# Tuning an antibody Fv against a Haloarchaeobius metal-binding protein

The target was a metal-binding protein from Haloarchaeobius, possibly a single domain of it. Its site was mostly helical, with a mix of hydrophobic and charged side chains.

Target sequence: MRKQELLHVHQLLNLVRRDMETGESVPPDAFAAYDTLGVSPNACNRNKRDHEAAIHRLLAGIETAIEARTEDEPTDPPLVH

Starting Fv: VH: QVQLQESGPGLVKPSETLSLTCTVSGFSVSISSLHWVRQAPGKGLEWLGVIYLLGITLYNTPFTSRLTISVDTSKNQFSLKLSSVTAADTAVYYCARIRRNLPDHWGQGTLVTVSS VL: EIVLTQSPDFQSVTPKEKVTITCRASQSVGSDLHWYQQKPDQSPKLLIKHGTTLQSGIPSRFSGSGSGTDFTLTINSLEAEDAATYYCQQTYYFPFTFGQGTKLEIK

Structure prediction before any mutation:
Amino acid sequence: MRKQELLHVHQLLNLVRRDMETGESVPPDAFAAYDTLGVSPNACNRNKRDHEAAIHRLLAGIETAIEARTEDEPTDPPLVH
Amino acid sequence: QVQLQESGPGLVKPSETLSLTCTVSGFSVSISSLHWVRQAPGKGLEWLGVIYLLGITLYNTPFTSRLTISVDTSKNQFSLKLSSVTAADTAVYYCARIRRNLPDHWGQGTLVTVSS
Amino acid sequence: EIVLTQSPDFQSVTPKEKVTITCRASQSVGSDLHWYQQKPDQSPKLLIKHGTTLQSGIPSRFSGSGSGTDFTLTINSLEAEDAATYYCQQTYYFPFTFGQGTKLEIK
């Protein structure tokens, strides 16, 4: 993927995050790895590797937020009958 | 229960396209992300690429011109196509579901041999 | 790309002994280093995530330590079923990379 395309994807995914955080509850640490990396979606001076790393972490946060809304916890105890 | 199974032809001729599917159960492909990883016989593991939800793909640098990873939500399947194959592409191919940034469930793997 | 170098490449070990495998990264990967076990003709199995966290269902004899560039997988009391090849993987920067592997055999 070309750097300009990575920048567009990074920016669009931040809009998706913003929409999710506005509309519904998001797990408090879902985006911590992304925020700690500190790569802005507008940082045209950062290299492709930095934007790829940011996109990876941002998508992981989005996936975590979706899973929190749509799935039961995978460690639920067995039902007692 | 989460299950993944790779399938496709075991033999592919040089210069042709290697085409694989990963059929999944126990989760929806529409909200899931998946890695493709391969292992040449007797060699280590090589990461090929990832498809995220929303169809965003990132490929390992050597494969950017030859590799396509896709999803078919109606069949609950992921797909891999690798064009212009050579003997160097002979490997066991794995699909693996990502959860919390890590492949937590792997398919059984399928051997693809590139030979004339 | 980040090169992961494992040591040793191969080790033959007596049951009940302690085994240590190292993984050295060519640059810092923070804590985004993971360990996998692969038995012959099987897919890889996640053992340790993020350097130190034991994956659910993995025996407590497995442990991981380290951060940055130097990581260690430890098996405190080796069992016969632990004969396998072990891989480290980093997920800090693209492309994701694996170490070359460490093969453990039981004497």

All structures and binding changes here were computed, not measured. Binder residues carry H: (heavy) or L: (light), and target residues have no prefix. Numbering is sequential along each chain and follows no antibody scheme.

## CDR-H2, CDR-H3 and the surface around H56

Step 1 made H:L54F, where the leucine only grazed L13. Applied to the starting Fv, it was predicted to favor binding, and this became the working design. The phenylalanine packed against L13 and L59, probably reaching hydrophobic surface that leucine could not.

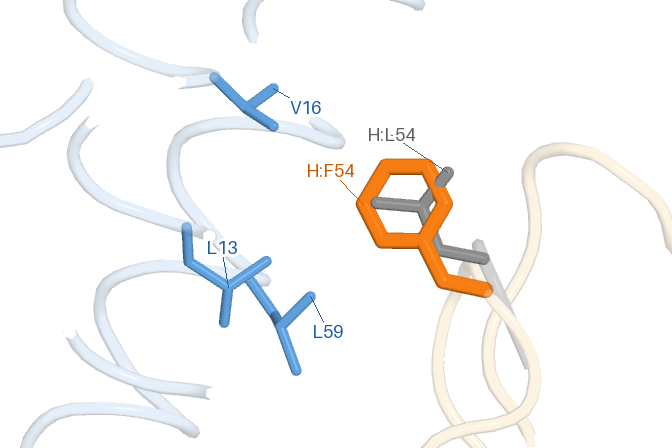
H:L54F, with the old side chain gray, the new one orange, and target residues L13, V16 and L59 blue. Each close-up shows one of several predicted models, with close polar atoms joined by dashes; the text counts only contacts that most of the models share.

Step 2, H:I98E, replaced an isoleucine that brushed E63. Introducing it left predicted affinity about unchanged, so it was not kept. The glutamate sat near the like-charged E63, perhaps offsetting a new salt bridge from H:R99 to that residue.

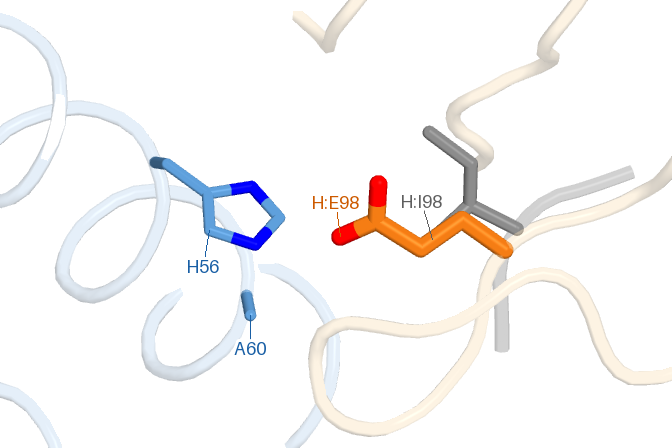
H:I98E beside target H56 and A60.

Step 3 combined H:L53Y, L:D32Q and L:F96Q. The old residues respectively packed against E63, formed a salt bridge with R57 and rested on H56. Predicted binding suffered badly, and the set was dropped. No reliable pose emerged, so contacts could not explain why.

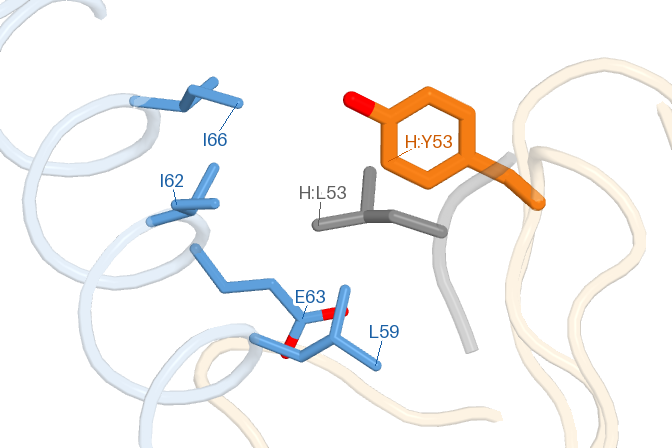
H:L53Y among target L59, I62, E63 and I66.

Step 4 tried H:N101L, at an asparagine lying against H56. Given this mutation, modelled binding stayed about level, and the working design stood. Leucine touched R57 and A60 as well as H56, but the broader contact brought no clear benefit.

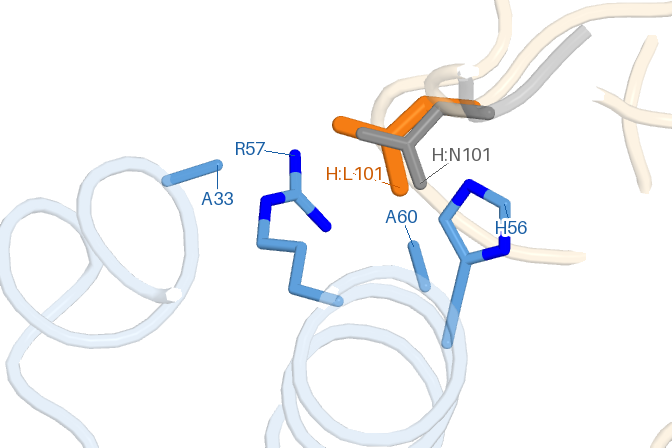
H:N101L with target A33, H56, R57 and A60.

Step 5 made H:L53W alone, at the leucine resting on E63. Applied to the working design, it strongly disfavored predicted binding and was discarded. Tryptophan settled on L59 and the pose shifted, separating H:I31 from I66 and H:I56 from L13 and L59. The indole was probably too bulky here.

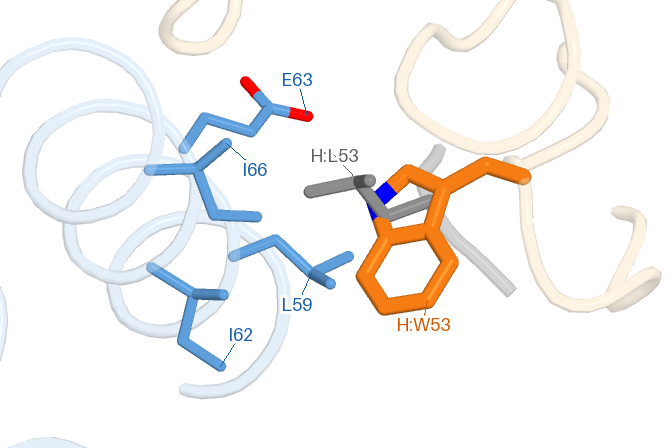
H:L53W among target L59, I62, E63 and I66.

Step 6 combined H:F27Q, H:F54Y and L:F96S. H:F27 had no stable target contact, H:F54 covered L13 and L59, and L:F96 met H56. Introducing them sharply decreased predicted affinity, and none was kept. Tyrosine retained the packing and added I62, but serine and nearby L:F94 both lost H56, a plausible though unisolated cause.

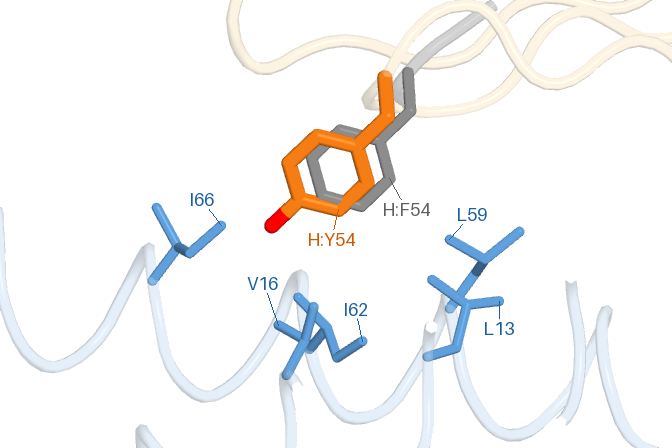
H:F54Y near target L13, L59 and I62.

Step 7 made H:I31T, H:L58F and H:N101E, at residues touching I66, E52 and H56 respectively. With these, predicted binding improved, and all three entered the working design. Threonine kept I66, phenylalanine reached I55 as well as E52, and glutamate made no lasting contact. The added hydrophobic packing may have helped, but no mutation was tested alone.

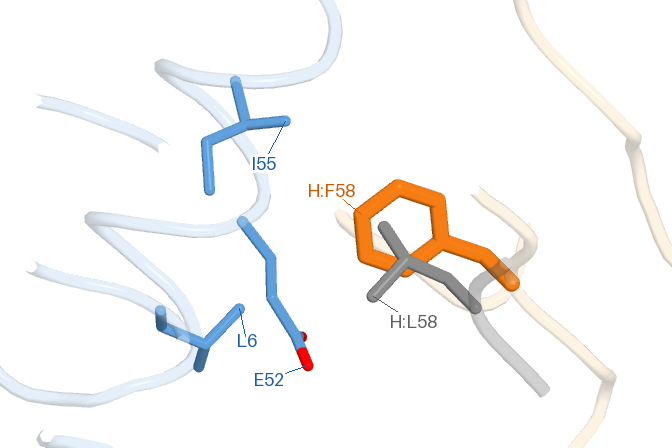
H:L58F with target L6, E52 and I55.

## The L59 patch and the polar residues around it

Step 8 paired H:I56N with L:Y92R. The isoleucine lay on L13 and L59, and the tyrosine had a backbone hydrogen bond with R57. Given the pair, computed binding dropped steeply, and it was rejected. Asparagine only skimmed L59, and arginine put positive charge beside R57. Lost packing and repulsion probably outweighed new salt bridges from CDR-H3.

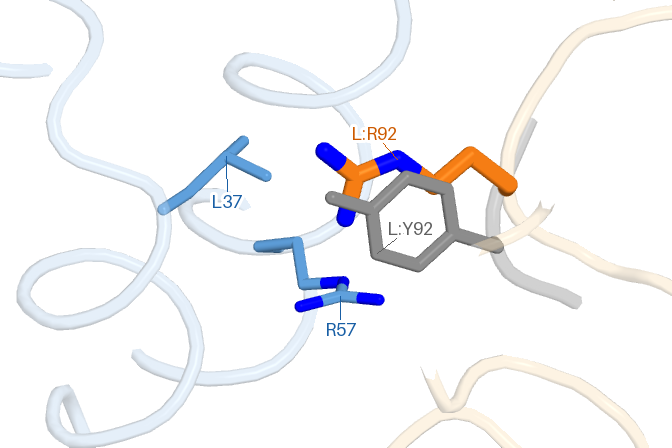
L:Y92R beside target L37 and R57.

Step 9 tried H:Y52F and L:T91N. The tyrosine hydrogen-bonded to H56 and packed against H56 and L59, while the threonine grazed H56 and R57. Applied to the working design, the pair was roughly binding-neutral in the model and was left out. Phenylalanine kept the packing and asparagine leaned on H56, suggesting that the hydrogen bond was dispensable or compensated.

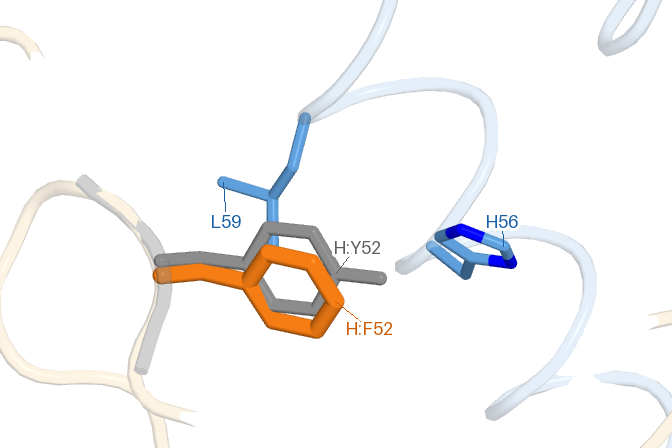
H:Y52F against target H56 and L59.

Step 10 made H:S33T and H:L102V, where serine hydrogen-bonded to E63 and leucine brushed E67. Introducing them left expected affinity essentially unchanged, and neither was adopted. Threonine, which also carries a hydroxyl, preserved the hydrogen bonding, and valine gave up only a marginal contact.

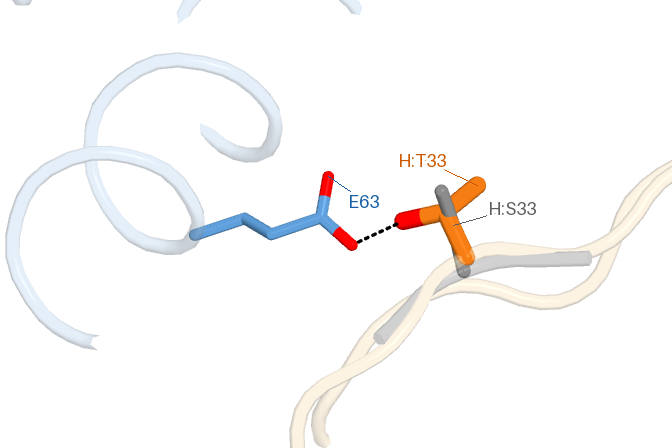
H:S33T beside target E63.

Step 11 combined H:F54R and L:F96Q, replacing the ring on L13 and L59 and the ring on H56. Predicted binding suffered, so both phenylalanines stayed. Arginine found no stable partner and glutamine hardly reached H56. Flexible polar side chains were probably poor substitutes for aromatic packing.

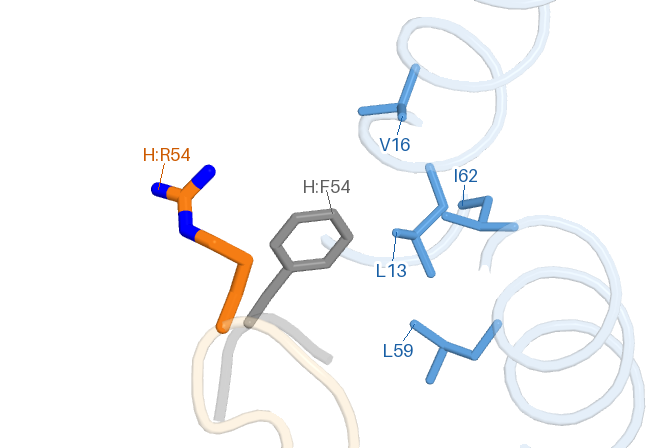
H:F54R near target L13, V16, L59 and I62.

Step 12 made H:Y52W, H:R100K and H:L102I. The tyrosine engaged H56 and L59, the arginine lay on A33 and A60 near the like-charged R57, and the leucine skimmed E67. Given these mutations, modelled binding dropped, and they were set aside. Tryptophan kept the packing without the H56 hydrogen bond, the other two made no steady contact, and H:S33 lost a hydrogen bond to E63. Any of these losses could have contributed.

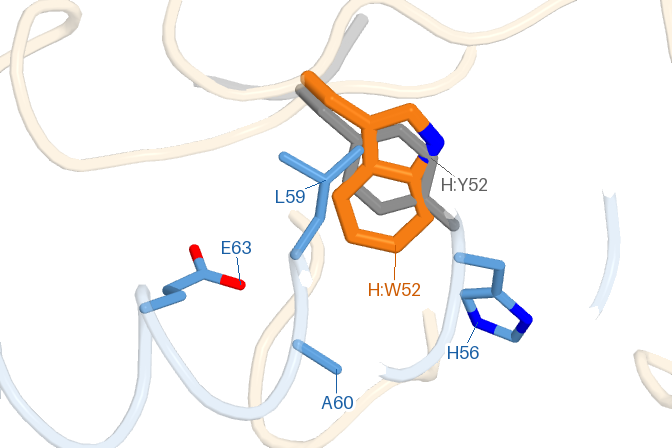
H:Y52W with target H56, L59, A60 and E63.

## The light-chain edge and the acidic patch at E63 and E67

Step 13 paired H:F54I with L:Y93D. The phenylalanine covered L13 and L59, while the tyrosine packed against R49 and A53 and hydrogen-bonded to D50. Applied to the working design, the pair heavily disfavored predicted binding and was discarded. Isoleucine lost hold of the target, and aspartate formed a salt bridge with R57 while L:D32 lost its own. Exchanging salt bridges apparently did not repay the missing rings.

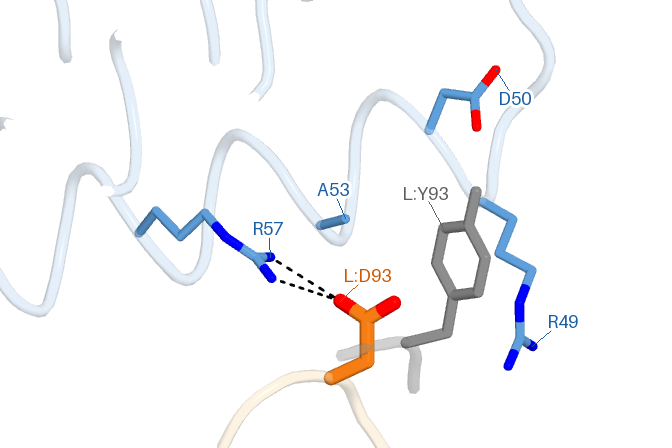
L:Y93D with target R49, D50, A53 and R57.

Step 14 revisited H:I98E and L:D32Q together. The isoleucine now had no steady contact, and the aspartate was paired with R57. Introducing them increased predicted affinity, and both joined the working design. Glutamate lightly touched H56, A60 and E63, and glutamine grazed A33 and R57. Elsewhere, H:R100 gained a salt bridge to D29, and H:E101 and L:T91 engaged H56, while H:S33 lost its bonds to E63 and H:I56 lost L13. The benefit may have come from this rearrangement, and neither mutation could be credited alone.

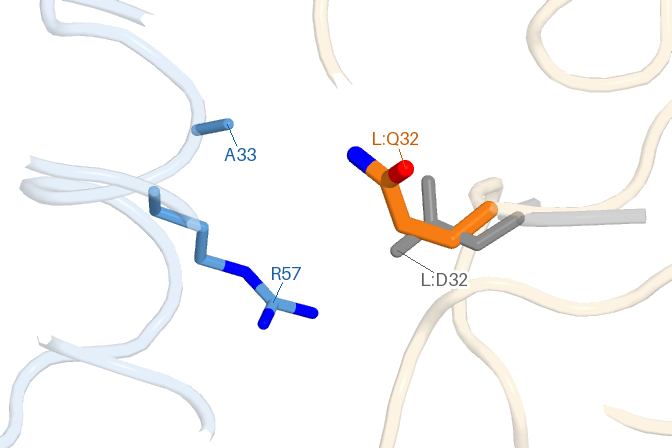
L:D32Q beside target A33 and R57.

Step 15 tried H:R99N and L:Y93Q. The arginine packed against and formed salt bridges with E63 and E67, and the tyrosine held R49, A53 and D50. Computed binding suffered, and the pair was dropped. Asparagine only brushed E67 and glutamine kept just R49, so lost charge pairing and lost tyrosine contacts were both likely costs.

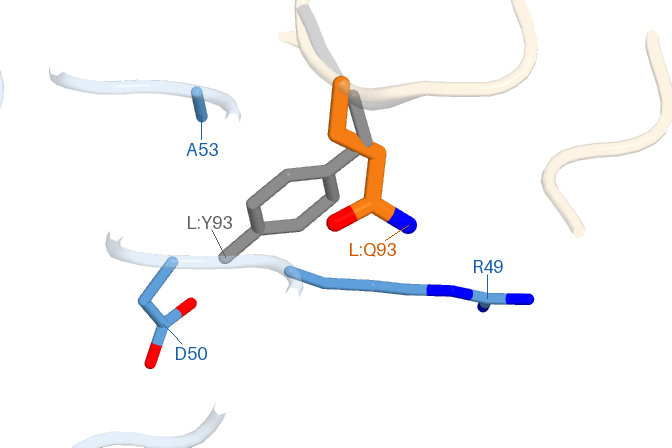
L:Y93Q near target R49, D50 and A53.

Step 16 made H:Y52L, at the tyrosine on H56 and L59, and H:R100E, at the arginine paired with D29 and touching T64. Given both, predicted binding stayed about level, and the working design was retained. Leucine preserved the packing, while glutamate made no stable contact. A new hydrogen bond from H:E98 to H56 may have offset the lost polar contacts.

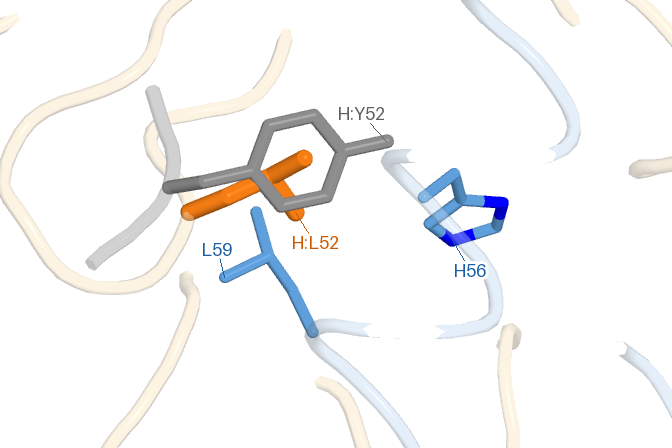
H:Y52L against target H56 and L59.

Step 17 combined H:R99W and L:F96D, replacing the arginine on E63 and E67 and the ring on H56. Applied to the working design, they disfavored modelled binding and were not kept. Tryptophan lay across E63, T64 and E67 without salt bridges, and aspartate lost contact with H56. Both changes plausibly hurt.

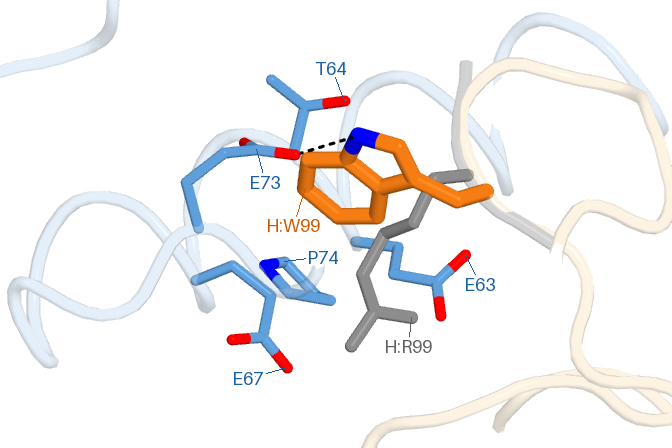
H:R99W with target E63, T64 and E67.

## The interface as a whole

The best design came from step 14 and carried H:I31T, H:L54F, H:L58F, H:I98E, H:N101E and L:D32Q. It was predicted to bind far better than the start, with a confidently modelled interface.

Final Fv: VH: QVQLQESGPGLVKPSETLSLTCTVSGFSVSTSSLHWVRQAPGKGLEWLGVIYLFGITFYNTPFTSRLTISVDTSKNQFSLKLSSVTAADTAVYYCARERRELPDHWGQGTLVTVSS VL: EIVLTQSPDFQSVTPKEKVTITCRASQSVGSQLHWYQQKPDQSPKLLIKHGTTLQSGIPSRFSGSGSGTDFTLTINSLEAEDAATYYCQQTYYFPFTFGQGTKLEIK

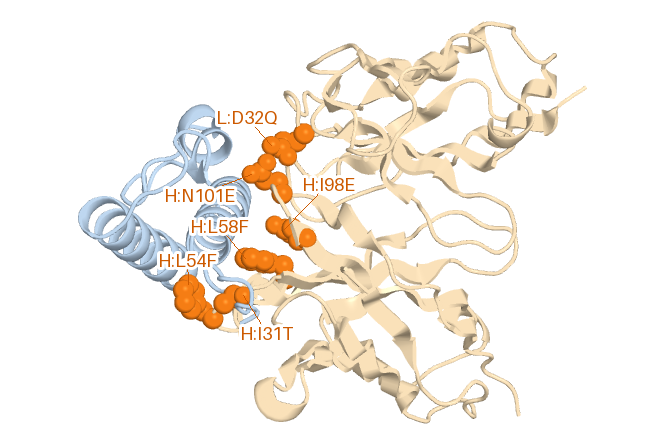
The final complex, with the target pale blue, the binder pale orange, and side chains that differ from the start as orange spheres.

The predictions favored aromatic packing on the target's helices. The clearest case was phenylalanine at H:54, on L13 and L59, the only gain from a single mutation. Grouped mutations also supported H:F58 on L6, E52 and I55, L:F96 on H56, L:Y93 on R49, D50 and A53, and a positively charged H:R99 facing E63 and E67. H:52 seemed to need mainly hydrophobic packing, since phenylalanine and leucine both appeared in neutral variants. The salt bridges from L:32 and H:100 did not look essential.

The predictions argued against tryptophan at H:53, where the smaller leucine fitted, and against combinations that stripped the rings from H:54, L:93 or L:96 or the charge from H:99. They also disfavored making H:56 polar while placing arginine at L:92, next to R57.